The target was a Cpl-7 lysozyme C-terminal domain-containing protein from Bacillus cereus, and the sequence used may represent a single domain of it.

Target sequence: MSNMDKVAAGILNAFNIQSGNSTSTPNKTNEQIADEVINGKWGNGEDRKNRLRAAGYDPAVIQALVNKKLS

The starting binder was a 90-residue minibinder with the sequence: GISKKDVVKFIKLAKKVLKLLKKKKGKKKAKKIIKKIIKRVIDLVEKVSPEIKKSGLLKKLAKLSNGDNFDDDDIDTFLKIFDKIEKILQ

Backbone model:
């Protein structure tokens, strides 16, 4: 296996398109997540923020969008 | 019966109370007060606005209030939903 193959595999893994090992990456846009938060799907308080972080989202960015959508 | 104007007055008072509770970090008593305020707002708005009831906004508010450990962002979200309801009712 060449070094080029290892680099290509690393790039594909970063975009989560490689079959096999997967990493936590956002599957939904921040706008979609903000809508889900407004619908109560992510809980509240620090528990919500921890769940957002675990799914690959920035809770501060999501909260800013929630605030904007409710303005 | 109650009027939309009466409900708007209650929402304005409820917002003032939520802002005060945001400054007080005592969670146990504040949580109960927050939930009671939200339940009352939902009940009153339901009675005066079938439009808001049909929109699903009150169901979202109820779901958001069903948790524990509300932080400042949660209270800000409640305040913004109250602002939206108030704007529709005025």
């Amino acid at each position: 296996m060449s070094n080029m193959d290892k680099v290509a595999a690393g790039i594909l893994n970063a975009f989560n398109i490689q079959s096999g090992n997967s990493t936590s990456t956002p599957n939904k846009t921040n706008e979609q997540i903000a809508d889900e938060v407004i619908n109560g799907k992510w809980g509240n308080g620090e528990d919500r923020k921890n769940r957002l972080r675990a799914a690959g989202y920035d809770p501060a960015v999501i909260q800013a969008l929630v605030n904007k959508k409710l303005s | 019966g109650i009027s939309k104007k009466d409900v708007v007055k209650f929402i304005k008072l409820a917002k003032k109370v939520l802002k005060l509770l945001k400054k007080k970090k005592g969670k146990k008593k504040a949580k109960k007060i927050i939930k009671k305020i939200i339940k009352r707002v939902i009940d009153l708005v339901e009675k005066v606005s079938p439009e808001i009831k049909k929109s699903g906004l009150l169901k979202k508010l109820a779901k958001l209030s069903n948790g524990d450990n509300f932080d400042d962002d949660d209270i800000d979200t409640f305040l913004k939903i109250f602002d939206k309801i108030e704007k529709i009712l005025q």

The site spanned target residues Val37 to Lys49, where two helical segments flank a glycine-rich loop, and a C-terminal stretch from Gln63 to Ser71. The binder faced it with helix 4, helix 5 and the loop between them. All structures were computed, and the effect of each edit was estimated from the modelled interface, with nothing measured experimentally. Each variant was made from, and compared with, the current lead, which at first was the starting design.

## Variant 1: D71E

The edit D71E decreased predicted affinity. In the binder's interface loop, Asp71 had rested against target Gly45 and formed salt bridges with target Arg48 and Lys49. With glutamate, the complex could not be modelled reliably. Because the charge was preserved, the extra methylene may have placed the carboxylate poorly for these partners.

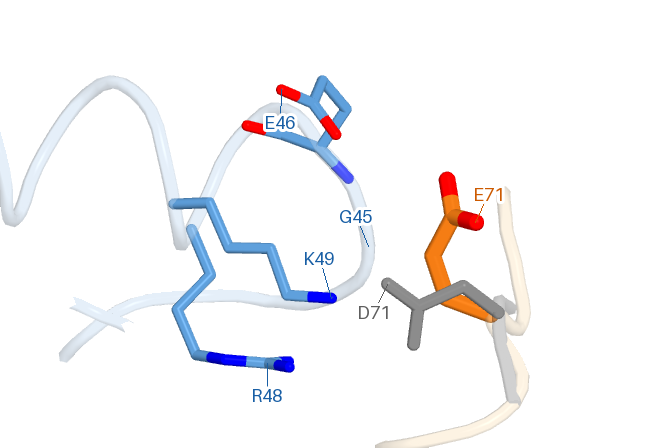
D71E laid onto the earlier design's pose near target Gly45, Glu46, Arg48 and Lys49, with the old side chain gray, the new one orange and target residues blue. Here and below, any dashes link polar atoms that lie close in one sampled model; only those that persist from model to model count as bonds in the text.

## Variant 2: K60N and G67Q

Together, K60N and G67Q lowered predicted affinity. Binder Lys60, in helix 4, had lain against target Asn39, while binder Gly67, in the loop, only grazed target Asn44. The variant had no dependable binding arrangement. Shortening residue 60 may have removed nonpolar contact, or replacing glycine may have restricted the loop, but the two effects could not be separated.

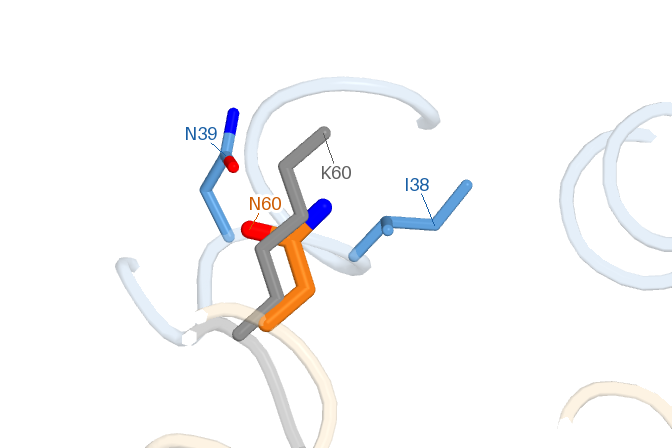
K60N beside target Ile38 and Asn39.

## Variant 3: D68H

With D68H, predicted affinity was essentially unchanged. Both aspartate and histidine at this binder loop position made a backbone hydrogen bond to target Asn44, which probably explained why the side chain mattered little. The edit was not retained.

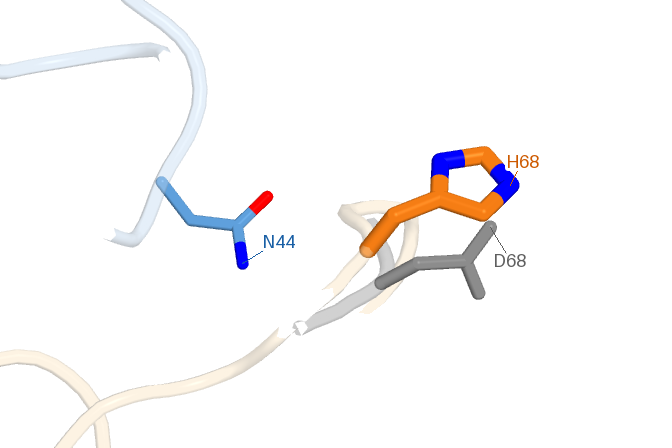
D68H beside target Asn44.

## Variant 4: V41G

V41G made no appreciable difference to predicted affinity. Binder residue 41, in helix 2, had no persistent target contact as either valine or glycine. Glycine generally destabilizes helices, but no such cost was evident in the interface prediction. The current lead kept valine.

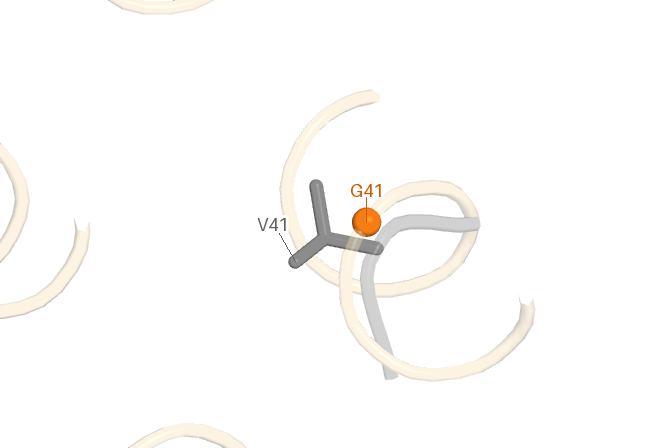
V41G, with no target residue close enough to be drawn.

## Variant 5: L64I

Predicted affinity decreased with L64I. Leu64, in binder helix 4, had nestled against target Ile38 and Gly40, whereas the isoleucine variant could not be placed with confidence. The two side chains are similar in size and hydrophobicity but branch at different carbons, suggesting that shape mattered here.

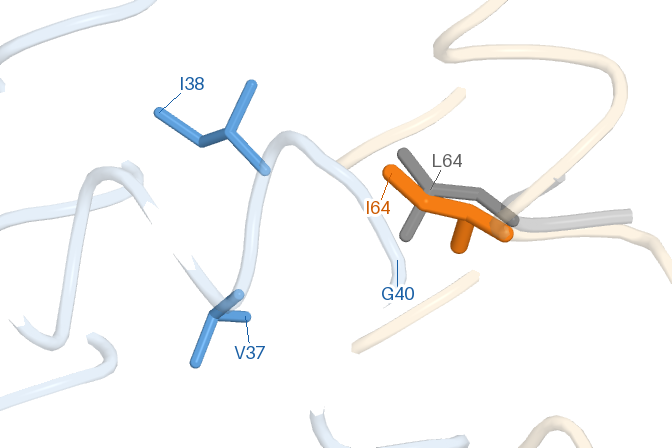
L64I laid onto the earlier design's pose, with target Val37, Ile38 and Gly40.

## Variant 6: D71L

The edit D71L brought a decrease in predicted affinity. Leucine could not reproduce the salt bridges from binder Asp71 to target Arg48 and Lys49, and the modelled position of the binder became uncertain. Taken with the glutamate result, this suggested a need for both negative charge and a short reach.

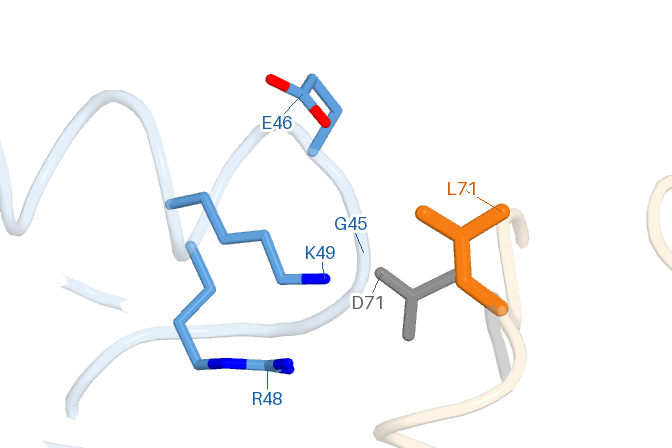
D71L laid onto the earlier design's pose, with target Gly45, Glu46, Arg48 and Lys49.

## Variant 7: K80Y and K84Y

Combining K80Y and K84Y decreased predicted affinity. In binder helix 5, Lys80 had packed against target Asn67 and Leu70, and Lys84 had brushed target Lys69. No reliable complex emerged with the tyrosines. Rigid rings on successive turns may have fitted less well than flexible lysines, although neither edit could be blamed individually.

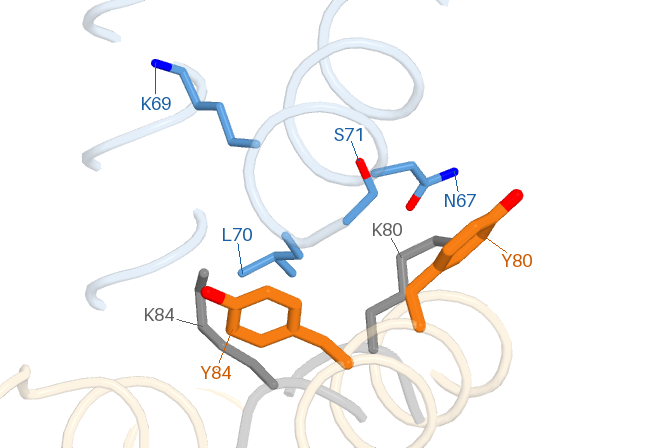
K80Y and K84Y near target Asn67, Lys69, Leu70 and Ser71.

## Variant 8: D73H

D73H reduced predicted affinity. Asp73, early in binder helix 5, had formed a salt bridge with target Lys49 and touched target Gln63. The histidine variant's contacts could not be assigned confidently, but a larger, mostly neutral ring would be expected to forfeit that ion pair. The starting design was still the current lead.

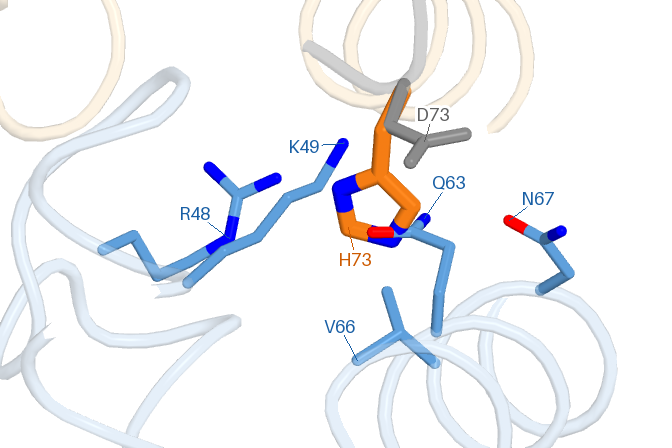
D73H laid onto the earlier design's pose, with target Arg48, Lys49, Gln63, Val66 and Asn67.

## Variant 9: K60L

Predicted affinity increased with K60L. In binder helix 4, lysine had contacted polar target Asn39, whereas leucine packed against target Ile38, plausibly a better hydrophobic match. Other contacts shifted as well. Binder Asn66 gained a backbone hydrogen bond to target Asn44, binder Leu64 lost contact with target Ile38, and binder Asp71 lost its salt bridge to target Arg48. This variant became the current lead.

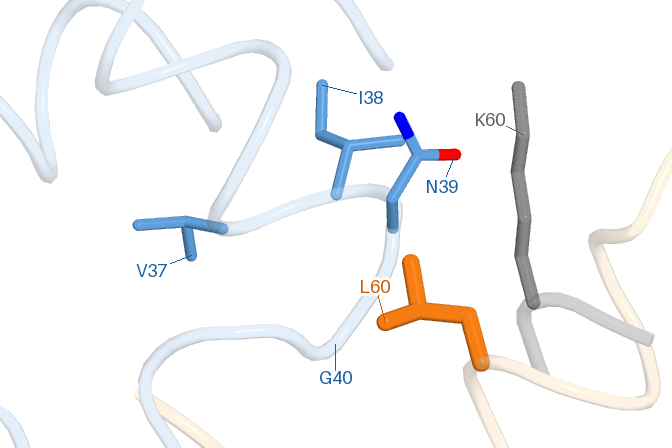
K60L near target Val37, Ile38, Asn39 and Gly40.

## Variant 10: T77I

The edit T77I produced a large increase in predicted affinity. Thr77, in binder helix 5, had hydrogen-bonded to target Gln63. Isoleucine gave up that bond and packed against target Val66 and Leu70. Covering this nonpolar patch was apparently worth more than a polar interaction that water could also supply. The edit was carried forward alongside K60L.

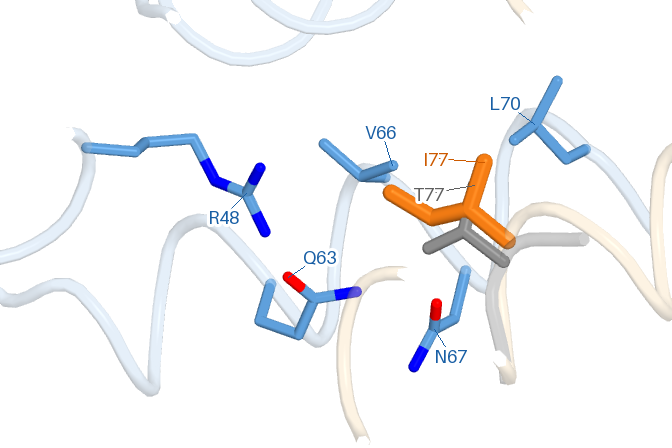
T77I among target Arg48, Gln63, Val66, Asn67 and Leu70.

## Variant 11: N66A and I77L

When N66A and I77L were introduced together, predicted affinity decreased. Alanine in the binder loop preserved the backbone hydrogen bond to target Asn44, and leucine in helix 5 still contacted target Val66 and Leu70. The contacts therefore did not explain the decrease, which could have come from either edit. Both were discarded.

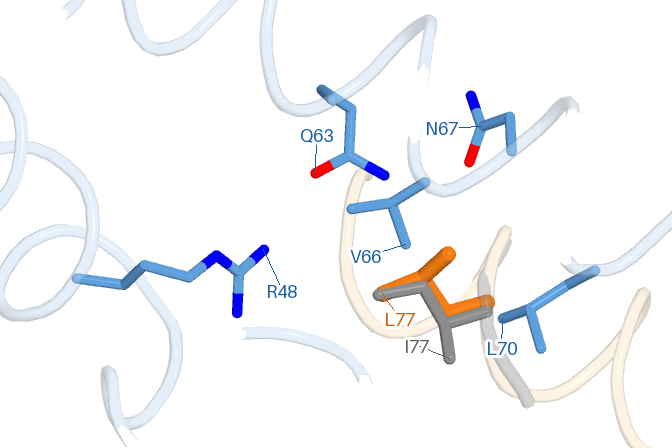
I77L among target Arg48, Gln63, Val66, Asn67 and Leu70.

## Variant 12: L64H

With L64H, predicted affinity decreased sharply. Histidine kept the backbone hydrogen bond that binder Leu64 now made to target Asn44 and added hydrogen bonds to the backbone of target Val37 and Ile38. However, binder Leu60 moved from target Ile38 to Asn39. The new bonds may not have repaid the burial of a polar ring and the lost hydrophobic pairing. As with isoleucine, the result suggested a preference for leucine's particular shape, and Leu64 was kept.

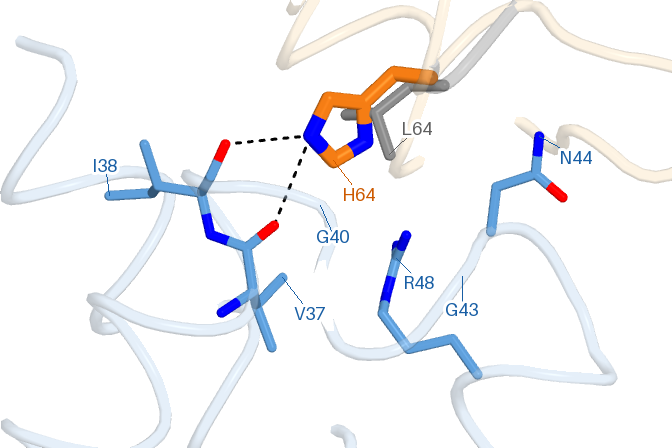
L64H near target Val37, Ile38, Gly40, Gly43, Asn44 and Arg48.

## Variant 13: D71T

D71T caused a large decrease in predicted affinity. Threonine in the binder loop still touched target Gly45 but lost the salt bridge to target Lys49. Neither relief from the nearby like charge of target Glu46 nor a new hydrogen bond from binder Lys80 to target Ser71 compensated. A short, charged side chain again appeared necessary, and Asp71 stayed.

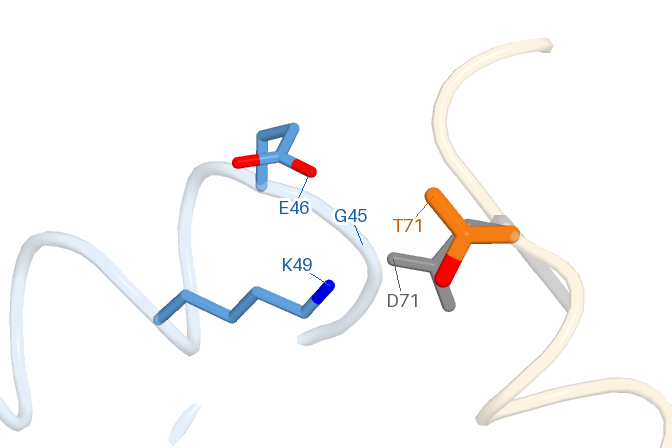
D71T beside target Gly45, Glu46 and Lys49.

## Variant 14: I2P and K80L

The pair I2P and K80L increased predicted affinity. Binder residue 2, in the N-terminal loop, had no lasting target contact before or after. In binder helix 5, Leu80 packed against target Asn67 and Leu70, as lysine had. A compact hydrophobic side chain beside target Leu70 offered a plausible explanation, but neither edit was tested alone. Both entered the current lead.

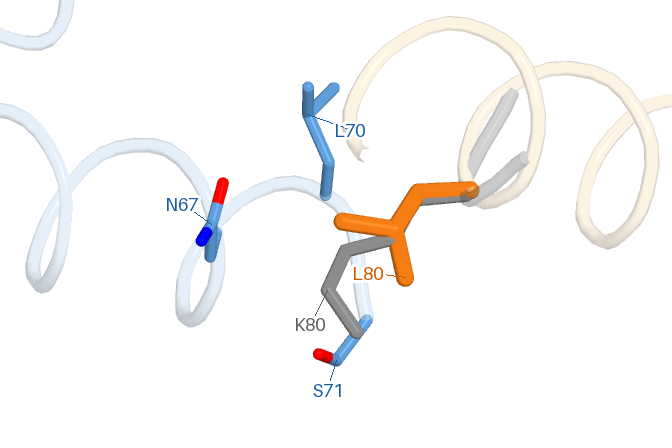
K80L beside target Asn67, Leu70 and Ser71.

## Variant 15: I77Q

Predicted affinity fell with I77Q. Glutamine in binder helix 5 retained contact with target Val66 and Leu70 and added a hydrogen bond to target Gln63. Elsewhere, binder Lys63 shifted from target Gly40 to Asn39, and hydrogen bonding to target Asn44 passed from binder Leu64 and Asn66 to binder Asp68 and Asp74. A polar amide probably suited the nonpolar patch less well, though the rearrangement may also have contributed. The edit was dropped.

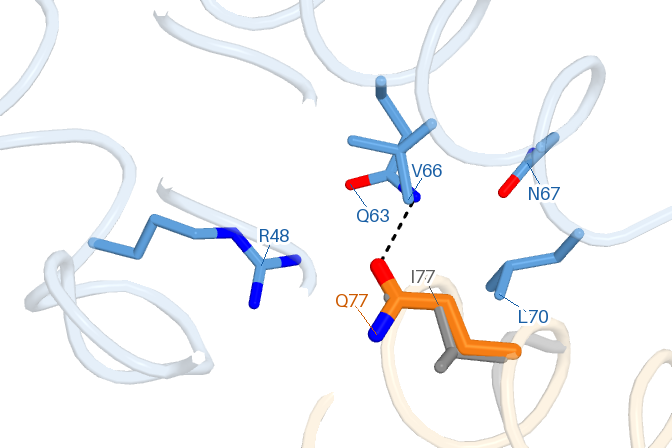
I77Q among target Arg48, Gln63, Val66, Asn67 and Leu70.

## Variant 16: E51A

After E51A, predicted affinity remained about the same. Binder residue 51, in helix 3, had no consistent target contact in either form. Binder Lys63 lost its contact with target Gly40 at no evident cost. The current lead was unchanged.

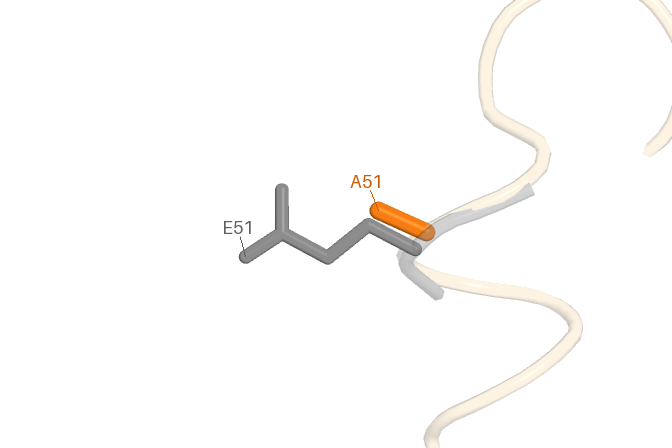
E51A, with no target residue near enough to be drawn.

## Variant 17: I77T

The edit I77T greatly decreased predicted affinity. Threonine in binder helix 5 recovered its hydrogen bond to target Gln63 but gave up isoleucine's packing against target Val66 and Leu70. This mirrored the effect of T77I in a different background, supporting the importance of hydrophobic contact here. Isoleucine was retained.

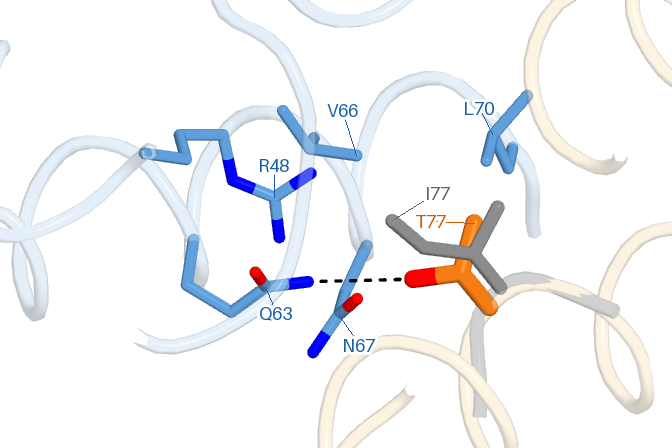
I77T among target Arg48, Gln63, Val66, Asn67 and Leu70.

## Final design

The best design was variant 14, which carried I2P, K60L, T77I and K80L. Its predicted affinity was much higher than that of the starting design, and its interface was modelled with confidence.

Final sequence: GPSKKDVVKFIKLAKKVLKLLKKKKGKKKAKKIIKKIIKRVIDLVEKVSPEIKKSGLLKLLAKLSNGDNFDDDDIDIFLLIFDKIEKILQ

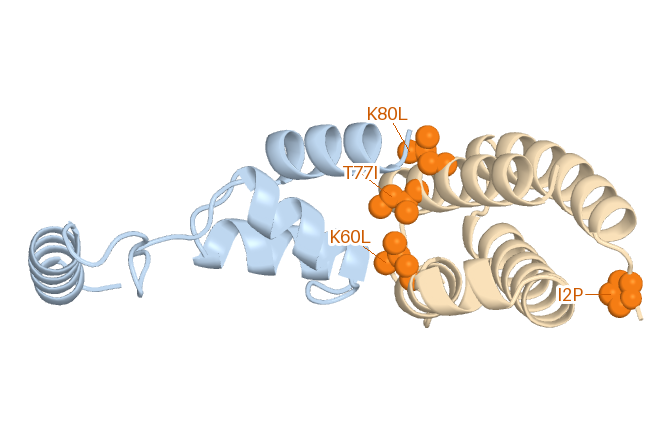
The whole final complex, with the target pale blue, the binder pale orange and side chains that differ from the start shown as orange spheres.

## What the predictions favored

The predictions favored an acidic center flanked by aliphatic side chains. At the center, binder Asp71 and Asp73 paired with target Lys49, and lengthening or neutralizing Asp71, or replacing Asp73 with histidine, lowered predicted affinity. Binder Asp74 paired with target Arg48 and hydrogen-bonded to the backbone of target Gly45, while binder Phe70 packed against target Asn44, though neither was varied.

On one flank, binder position 77 was best filled by isoleucine covering target Val66 and Leu70. Leucine at binder position 80 extended this surface, although its support came from a paired edit. On the other flank, the models favored leucine at binder position 60, against target Ile38, and at position 64, beside target Asn44, where isoleucine and histidine both fared worse.

Single edits away from the interface, or at a residue bonding through its backbone, changed little. The predictions argued against paired tyrosines at binder positions 80 and 84, and against accepting polar side chains at positions 64 or 77 for the sake of extra hydrogen bonds.